The target is a YlxR domain-containing protein from Helicobacter.

Target sequence: MKQPKQMRMCVKCRKRFYQKELLRLQSNGYSVCQFSGRGRSFYVCEECLGQPKTLQVIIKMNKLKPSEHHASTLKEIWNLWKK

Starting minibinder: QNLYNKYLSELDKHARDLLNELILFLEMQKDEIKSGKFSKFSIEGAKNIRDMVKDMPEYKYSKEFQRLVKEIRKIAGPEIKSIYEEIWNLLQSQ

Here is the predicted structure of the unmutated complex.
């Protein structure tokens, strides 16, 4: 029995993609992190990951304190996903 | 039997993840409308939420989801309001 294809929406551009086309992220309340396997998660497409406003969306939606480290944290996660 | 129960559990997890995603998008859309930061992405998002609700089976009964739809219906401009009226009608259908 085939499992149905899973579509999710990018939080930035709001377009639908197959789940495998999206980076799945989570917040621990202090920073963005990779999805741990449990809890609330959200998705970002690769095109939007390259846009500066995407980080601001992520910070606002997760009620994170501003930090200069958020950008580098997201970039590291993005680089790991691309491998 | 155990394989069948595992299959049902995986479907339930999928529906819960989808519901949580939709709640997140509704909260974002409410904030965008209230703040005046409305954009073409807000309209596209509303249309996709409507389509996702059409595909979402029994989990559309979430009280939190319905409350957010109702709130957005009250504050949205005509285009978004029309879409959320469709979503509301889907949620009220049996």

Every structure and outcome here is computed rather than measured, with each effect judged by comparing predicted interfaces.

## Trial 1: position 21

Is Glu21Trp predicted to be better than the start, worse, or a tie?

Result: Far worse. On binder helix 2, Glu21 forms a salt bridge with target Arg8 and hydrogen-bonds to the backbone of target Met9. Bulky, uncharged tryptophan probably preserves neither, and the binder cannot be placed reliably.

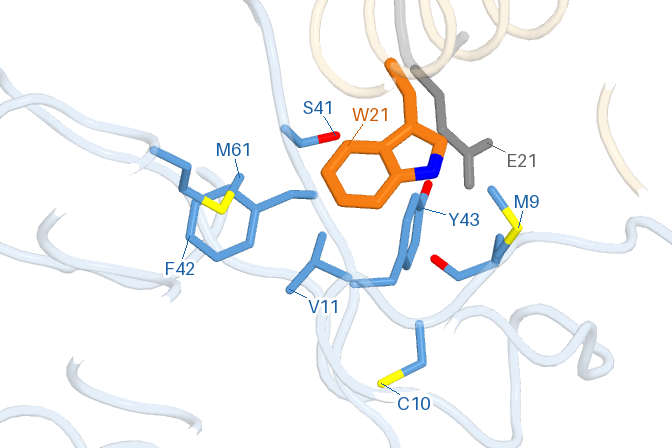
Glu21Trp overlaid on the earlier pose near target Met9, Phe42 and Tyr43, with the old side chain gray, the new orange and target residues blue. Dashes in these pictures mark polar contacts in a single prediction; some don't hold up in repeat predictions, and the text doesn't count them.

## Trial 2: positions 41 and 52

Does Phe41Leu + Met52Arg strengthen or weaken the modelled complex?

Result: It weakens it greatly, leaving the docking uncertain. On binder helix 3, Phe41 rests against target Cys13, and Met52 grazes target Arg16. Repulsion between arginines is plausible, but neither substitution is isolated.

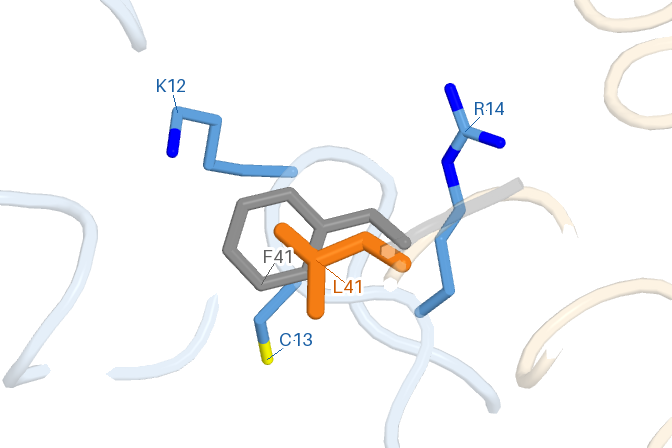
Phe41Leu overlaid on the earlier pose near target Lys12, Cys13 and Arg14.

## Trial 3: positions 44 and 49

What happens to predicted binding with Glu44Gln + Ile49Lys?

Result: It likely drops sharply, and no dependable arrangement emerges. Binder Glu44 lies against target Arg14, and binder Ile49 brushes target Met9. Removing an acid and adding a base probably suits this positive surface poorly.

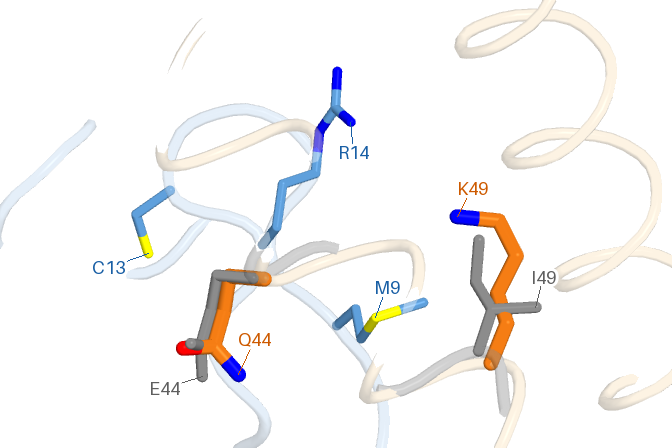
Glu44Gln + Ile49Lys near target Met9, Cys13 and Arg14.

## Trial 4: position 49

Is predicted binding enhanced by Ile49Arg?

Result: No, it is greatly diminished, with no reliable docking. Here the binder's position 49 changes alone, suggesting that a long, positive side chain is unwelcome beside the target's hydrophobic Met9.

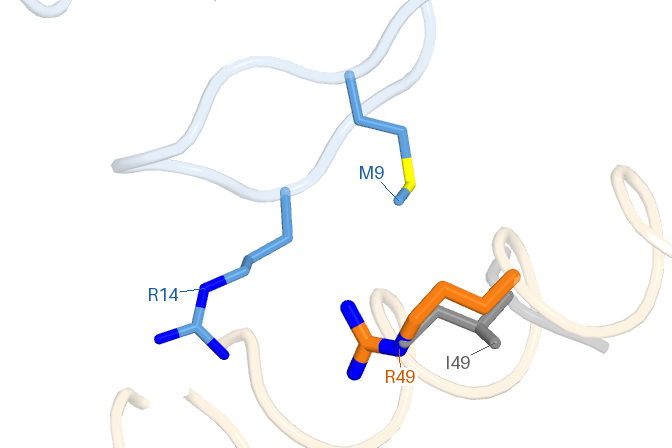
Ile49Arg beside target Met9 and Arg14.

## Trial 5: positions 7 and 45

Does Tyr7Arg + Gly45Asp enhance predicted binding?

Result: No, it reduces it, and the binder's placement becomes uncertain. Binder Tyr7 skims target Met1, while binder Gly45 just reaches target Met9 and Arg14. Aspartate may crowd that spot, though the arginine could also contribute.

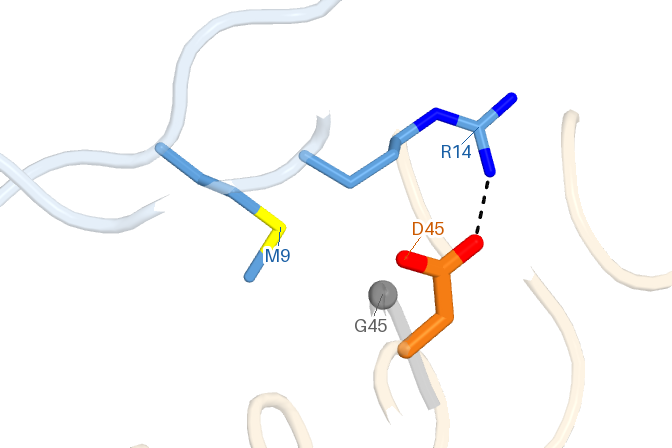
Gly45Asp beside target Met9 and Arg14.

## Trial 6: position 21

Is Glu21Asn predicted to be better, worse, or a tie?

Result: Far worse, without a trustworthy pose. Asparagine is shorter than glutamate and neutral, so it cannot keep the salt bridge to target Arg8, on which the starting design may depend.

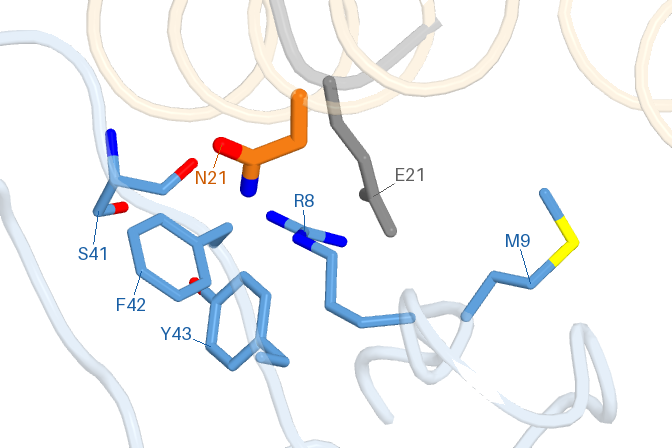
Glu21Asn overlaid on the earlier pose near target Arg8, Met9 and Tyr43.

## Trial 7: position 44

Does Glu44Lys strengthen or weaken the modelled complex?

Result: It does neither. Lysine keeps the contact with target Arg14 and adds target Lys15, while binder Met28 loses target Met61. Tolerating this reversal suggests that charge matters little here.

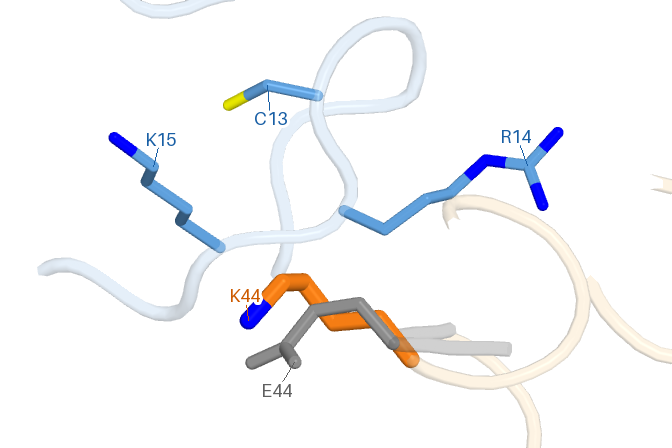
Glu44Lys near target Cys13, Arg14 and Lys15.

## Trial 8: positions 14, 32 and 44

Is predicted binding enhanced by His14Asp + Glu32Gln + Glu44Tyr?

Result: No, it is greatly diminished, and the docking is unresolved. Binder His14 had hydrogen-bonded to target Arg8, while binder Glu32 and Glu44 met target Arg14. Losing Glu32's salt bridge is one possible cause.

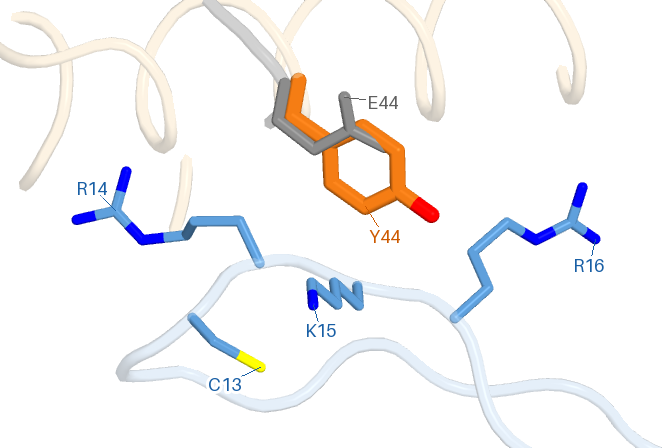
Glu44Tyr overlaid on the earlier pose near target Arg14, Lys15 and Arg16.

## Trial 9: positions 7 and 55

Does Tyr7Glu + Asp55Glu enhance predicted binding?

Result: Yes, and this becomes the running best. Binder Asp55 scarcely reached target Arg16, but the longer Glu55 forms a salt bridge with it and meets target Pro4. Binder Met52 and Met56 also settle against target Met9 and Lys5, respectively. Binder Glu7 makes no lasting contact, so extra reach at 55 is the likelier, though unisolated, explanation.

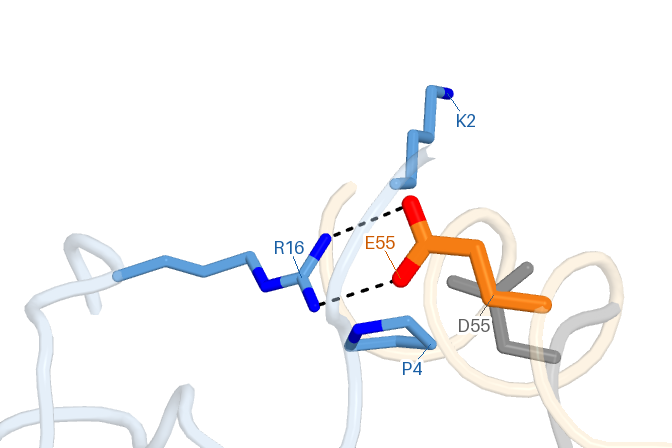
Asp55Glu near target Lys2, Pro4 and Arg16.

## Trial 10: positions 37 and 42

Is Lys37Tyr + Ser42Asp expected to enhance binding?

Result: No, predicted binding falls. Replacing binder Lys37 removes a like charge near target Lys60, and binder Asp42 turns a faint contact with target Arg14 into a salt bridge. Both look helpful, so the contacts don't explain the loss.

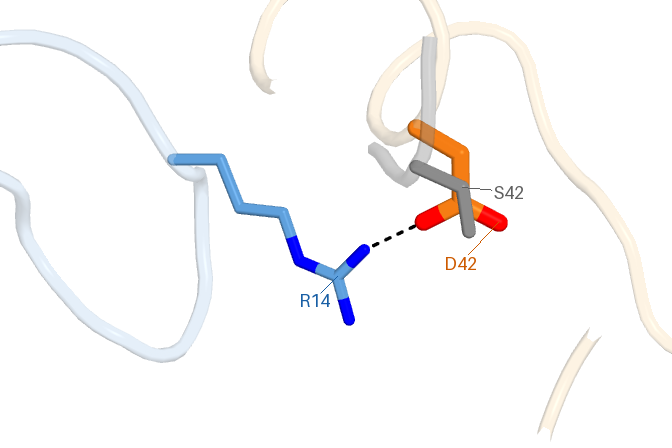
Ser42Asp beside target Arg14.

## Trial 11: positions 25 and 32

Is Phe25Met + Glu32Asn predicted to be better, worse, or a tie?

Result: Far worse. Binder Phe25 covers target Met9, Cys10, Val11 and Arg14, whereas methionine keeps only Val11 and Arg14. Binder Asn32 gives up the salt bridge to target Arg14. These losses apparently outweigh new contacts with target Arg40.

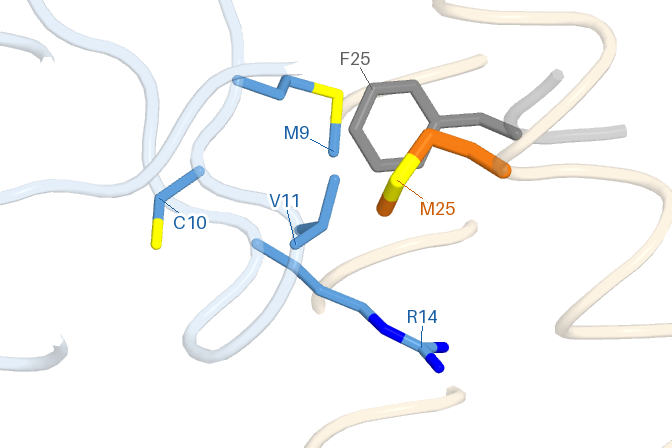
Phe25Met near target Met9, Cys10, Val11 and Arg14.

## Trial 12: position 41

Does Phe41Glu strengthen or weaken the modelled complex?

Result: It strengthens it and joins the running best. Glutamate retains the contact with target Cys13 and adds a salt bridge to target Lys12, while binder Glu44 gains target Lys15. An acid probably complements this basic loop better than an aromatic ring does.

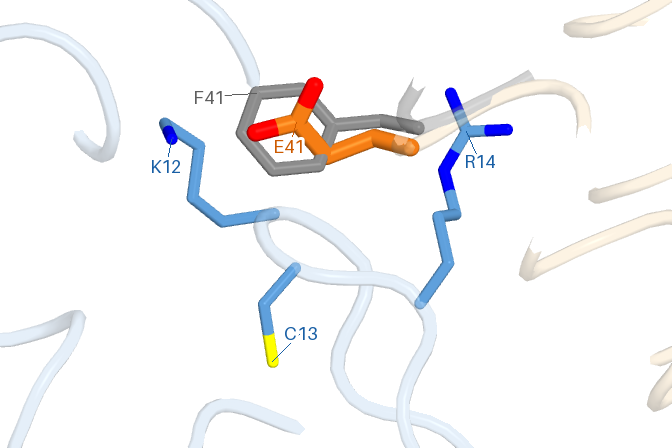
Phe41Glu near target Lys12, Cys13 and Arg14.

## Trial 13: positions 25 and 44

What happens to predicted binding with Phe25Met + Glu44Arg?

Result: It likely stays put. Binder Arg44 adds a hydrogen bond to the backbone of target Cys13, but binder Met25 lacks the ring's contact with target Cys10, and binder Glu41 loses its salt bridge. Gains and losses may cancel, and neither substitution is kept.

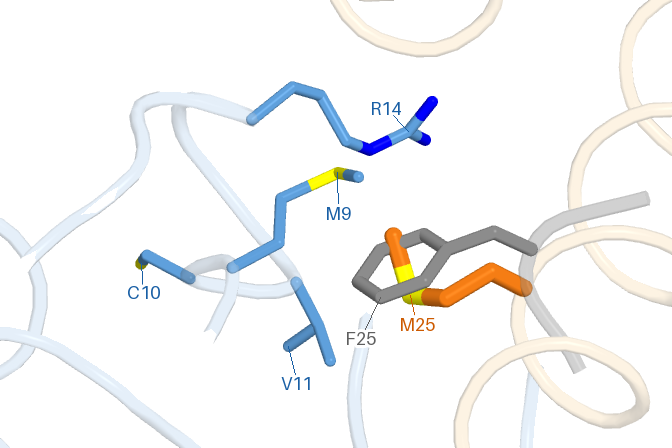
Phe25Met beside target Met9, Cys10, Val11 and Arg14.

## Trial 14: positions 29 and 45

Is predicted binding enhanced by Gln29Glu + Gly45Gln?

Result: No, it is greatly diminished. Binder position 29 only grazes target Arg14 either way. Binder Gln45 presses against target Met9 and hydrogen-bonds to target Arg14, so the contacts alone don't explain the drop. As in trial 5, glycine's small size may matter.

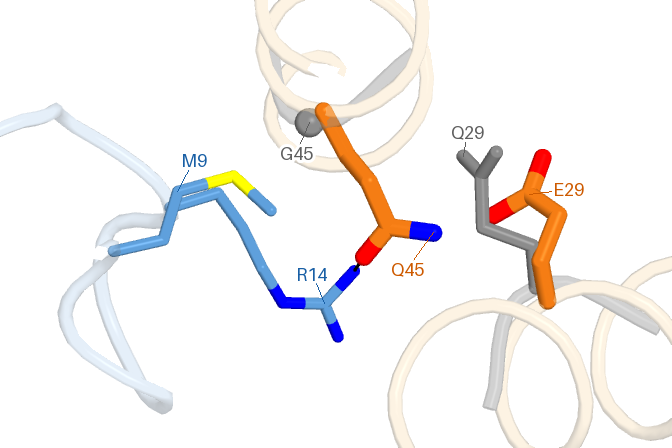
Gln29Glu + Gly45Gln near target Met9 and Arg14.

## Trial 15: positions 13, 21 and 25

Does Lys13Glu + Glu21Asn + Phe25Met enhance predicted binding?

Result: Yes, and all three enter the running best. Binder Glu13 has no stable target contact, and binder Met25 covers only target Met9 and Val11. Binder Asn21 keeps the backbone hydrogen bond to target Met9 but loses the salt bridge to target Arg8.

Binder Asp17 now takes up that bridge and hydrogen-bonds to target Ser41 and Tyr43. This handover may explain why Glu21Asn is tolerated here, unlike in trial 6, but no single substitution can take the credit.

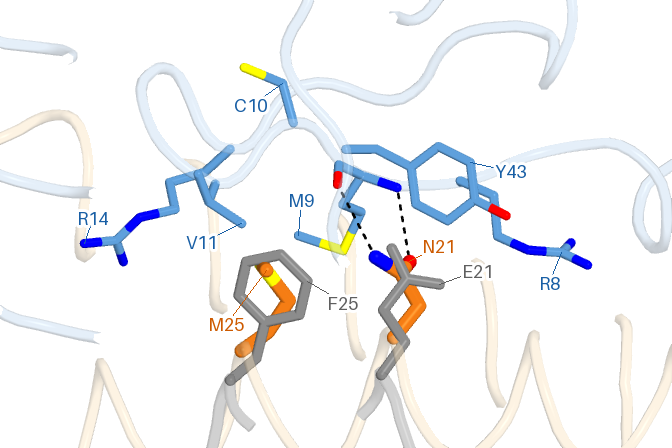
Glu21Asn + Phe25Met near target Arg8, Met9, Val11 and Tyr43.

## Trial 16: positions 17, 32 and 58

Is Asp17Leu + Glu32Asn + Glu58Asp predicted to be better, worse, or a tie?

Result: Far worse, with no convincing placement. Leucine cannot reproduce binder Asp17's salt bridges to target Arg8 and Arg24, nor asparagine the bridge to target Arg14. These probably matter more than binder Glu58's glancing contact with target Lys5.

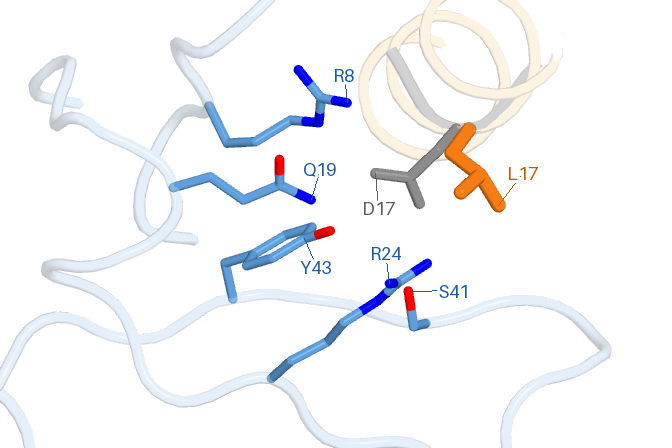
Asp17Leu overlaid on the earlier pose near target Arg8, Arg24, Ser41 and Tyr43.

## Trial 17: positions 7 and 44

Does Glu7Tyr + Glu44Arg strengthen or weaken the modelled complex?

Result: It does neither, so the running best stands. Neither residue at binder position 7 holds a target contact. Binder Arg44 again bonds to the backbone of target Cys13, perhaps offset by binder Asn48 losing its hydrogen bond to target Arg16.

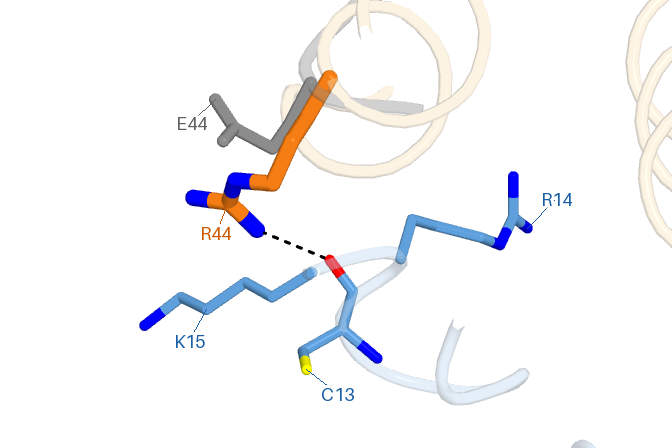
Glu44Arg near target Cys13, Arg14 and Lys15.

## Trial 18: positions 14 and 48

What happens to predicted binding with His14Asp + Asn48Ser?

Result: It likely stays put, and neither is kept. Binder position 14 trades contact with target Lys5 for a salt bridge to target Arg8. Binder Ser48 still bonds to the backbone of target Arg14 but loses the hydrogen bond to target Arg16, possibly an even exchange.

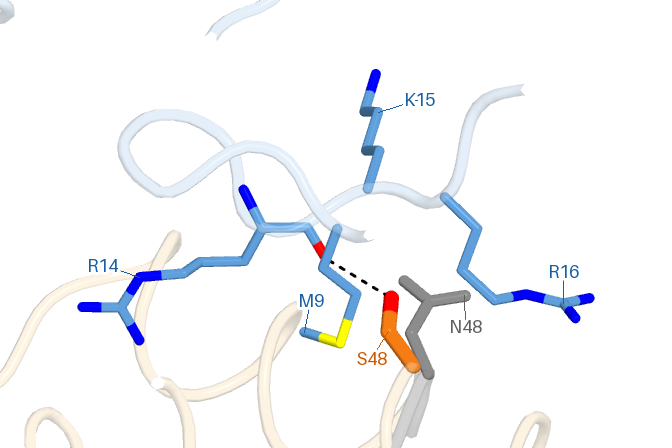
Asn48Ser near target Met9, Arg14 and Arg16.

## Trial 19: positions 18, 37 and 42

Is predicted binding enhanced by Leu18Phe + Lys37Met + Ser42Glu?

Result: No, it is essentially unaltered, and the running best stands. Binder Phe18 leans on target Arg8 as leucine did, and binder Glu42 hardly reaches target Arg14. Removing the binder's positive charge near target Lys60 again brings no evident gain.

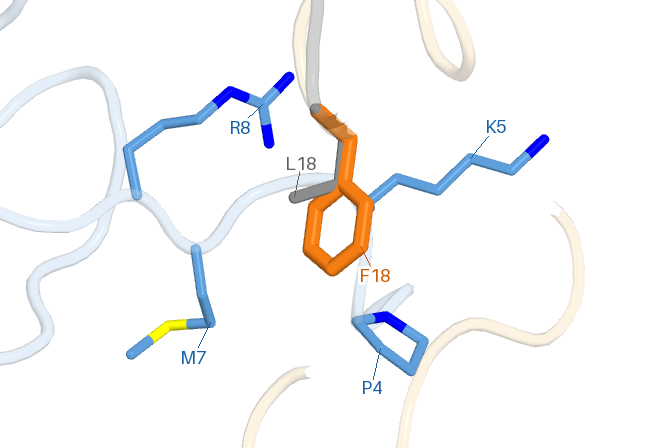
Leu18Phe near target Lys5, Met7 and Arg8.

## What this target wants

The overall best comes from trial 15 and is predicted to bind far better than the start. It carries Tyr7Glu + Lys13Glu + Glu21Asn + Phe25Met + Phe41Glu + Asp55Glu.

Final sequence: QNLYNKELSELDEHARDLLNNLILMLEMQKDEIKSGKFSKESIEGAKNIRDMVKEMPEYKYSKEFQRLVKEIRKIAGPEIKSIYEEIWNLLQSQ

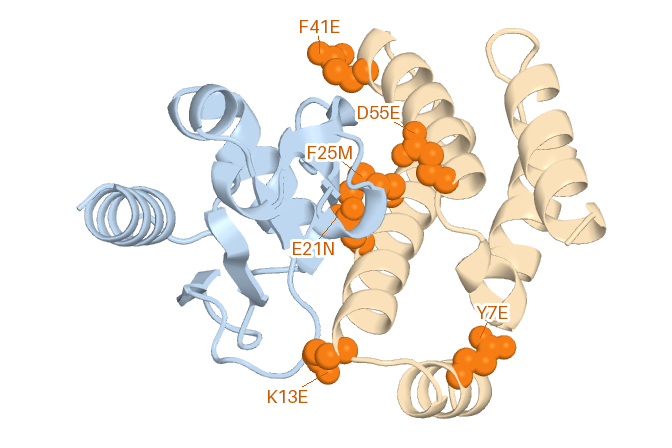
The final complex, with the target pale blue, the binder pale orange and side chains that differ from the start as orange spheres.

The predictions favor well-placed acids on binder helices 2 and 3: Asp17 facing target Arg8 and Arg24, Glu32 facing target Arg14, Glu55 reaching target Arg16, and Glu41 beside the target's Lys12 and Cys13. They also favor hydrophobic side chains at binder positions 25, 28, 49 and 52 around target Met9 and Val11, and polar ones at 21 and 48 that hydrogen-bond to the target's backbone. Binder position 44 accepts either charge.

On the binder, the predictions argue against tryptophan at 21, a positive charge at 49, and leaving target Arg8 without an acidic partner. More tentatively, since these substitutions came in groups, they disfavor arginine at 52, replacing Gly45, and removing the acids at 17 and 32.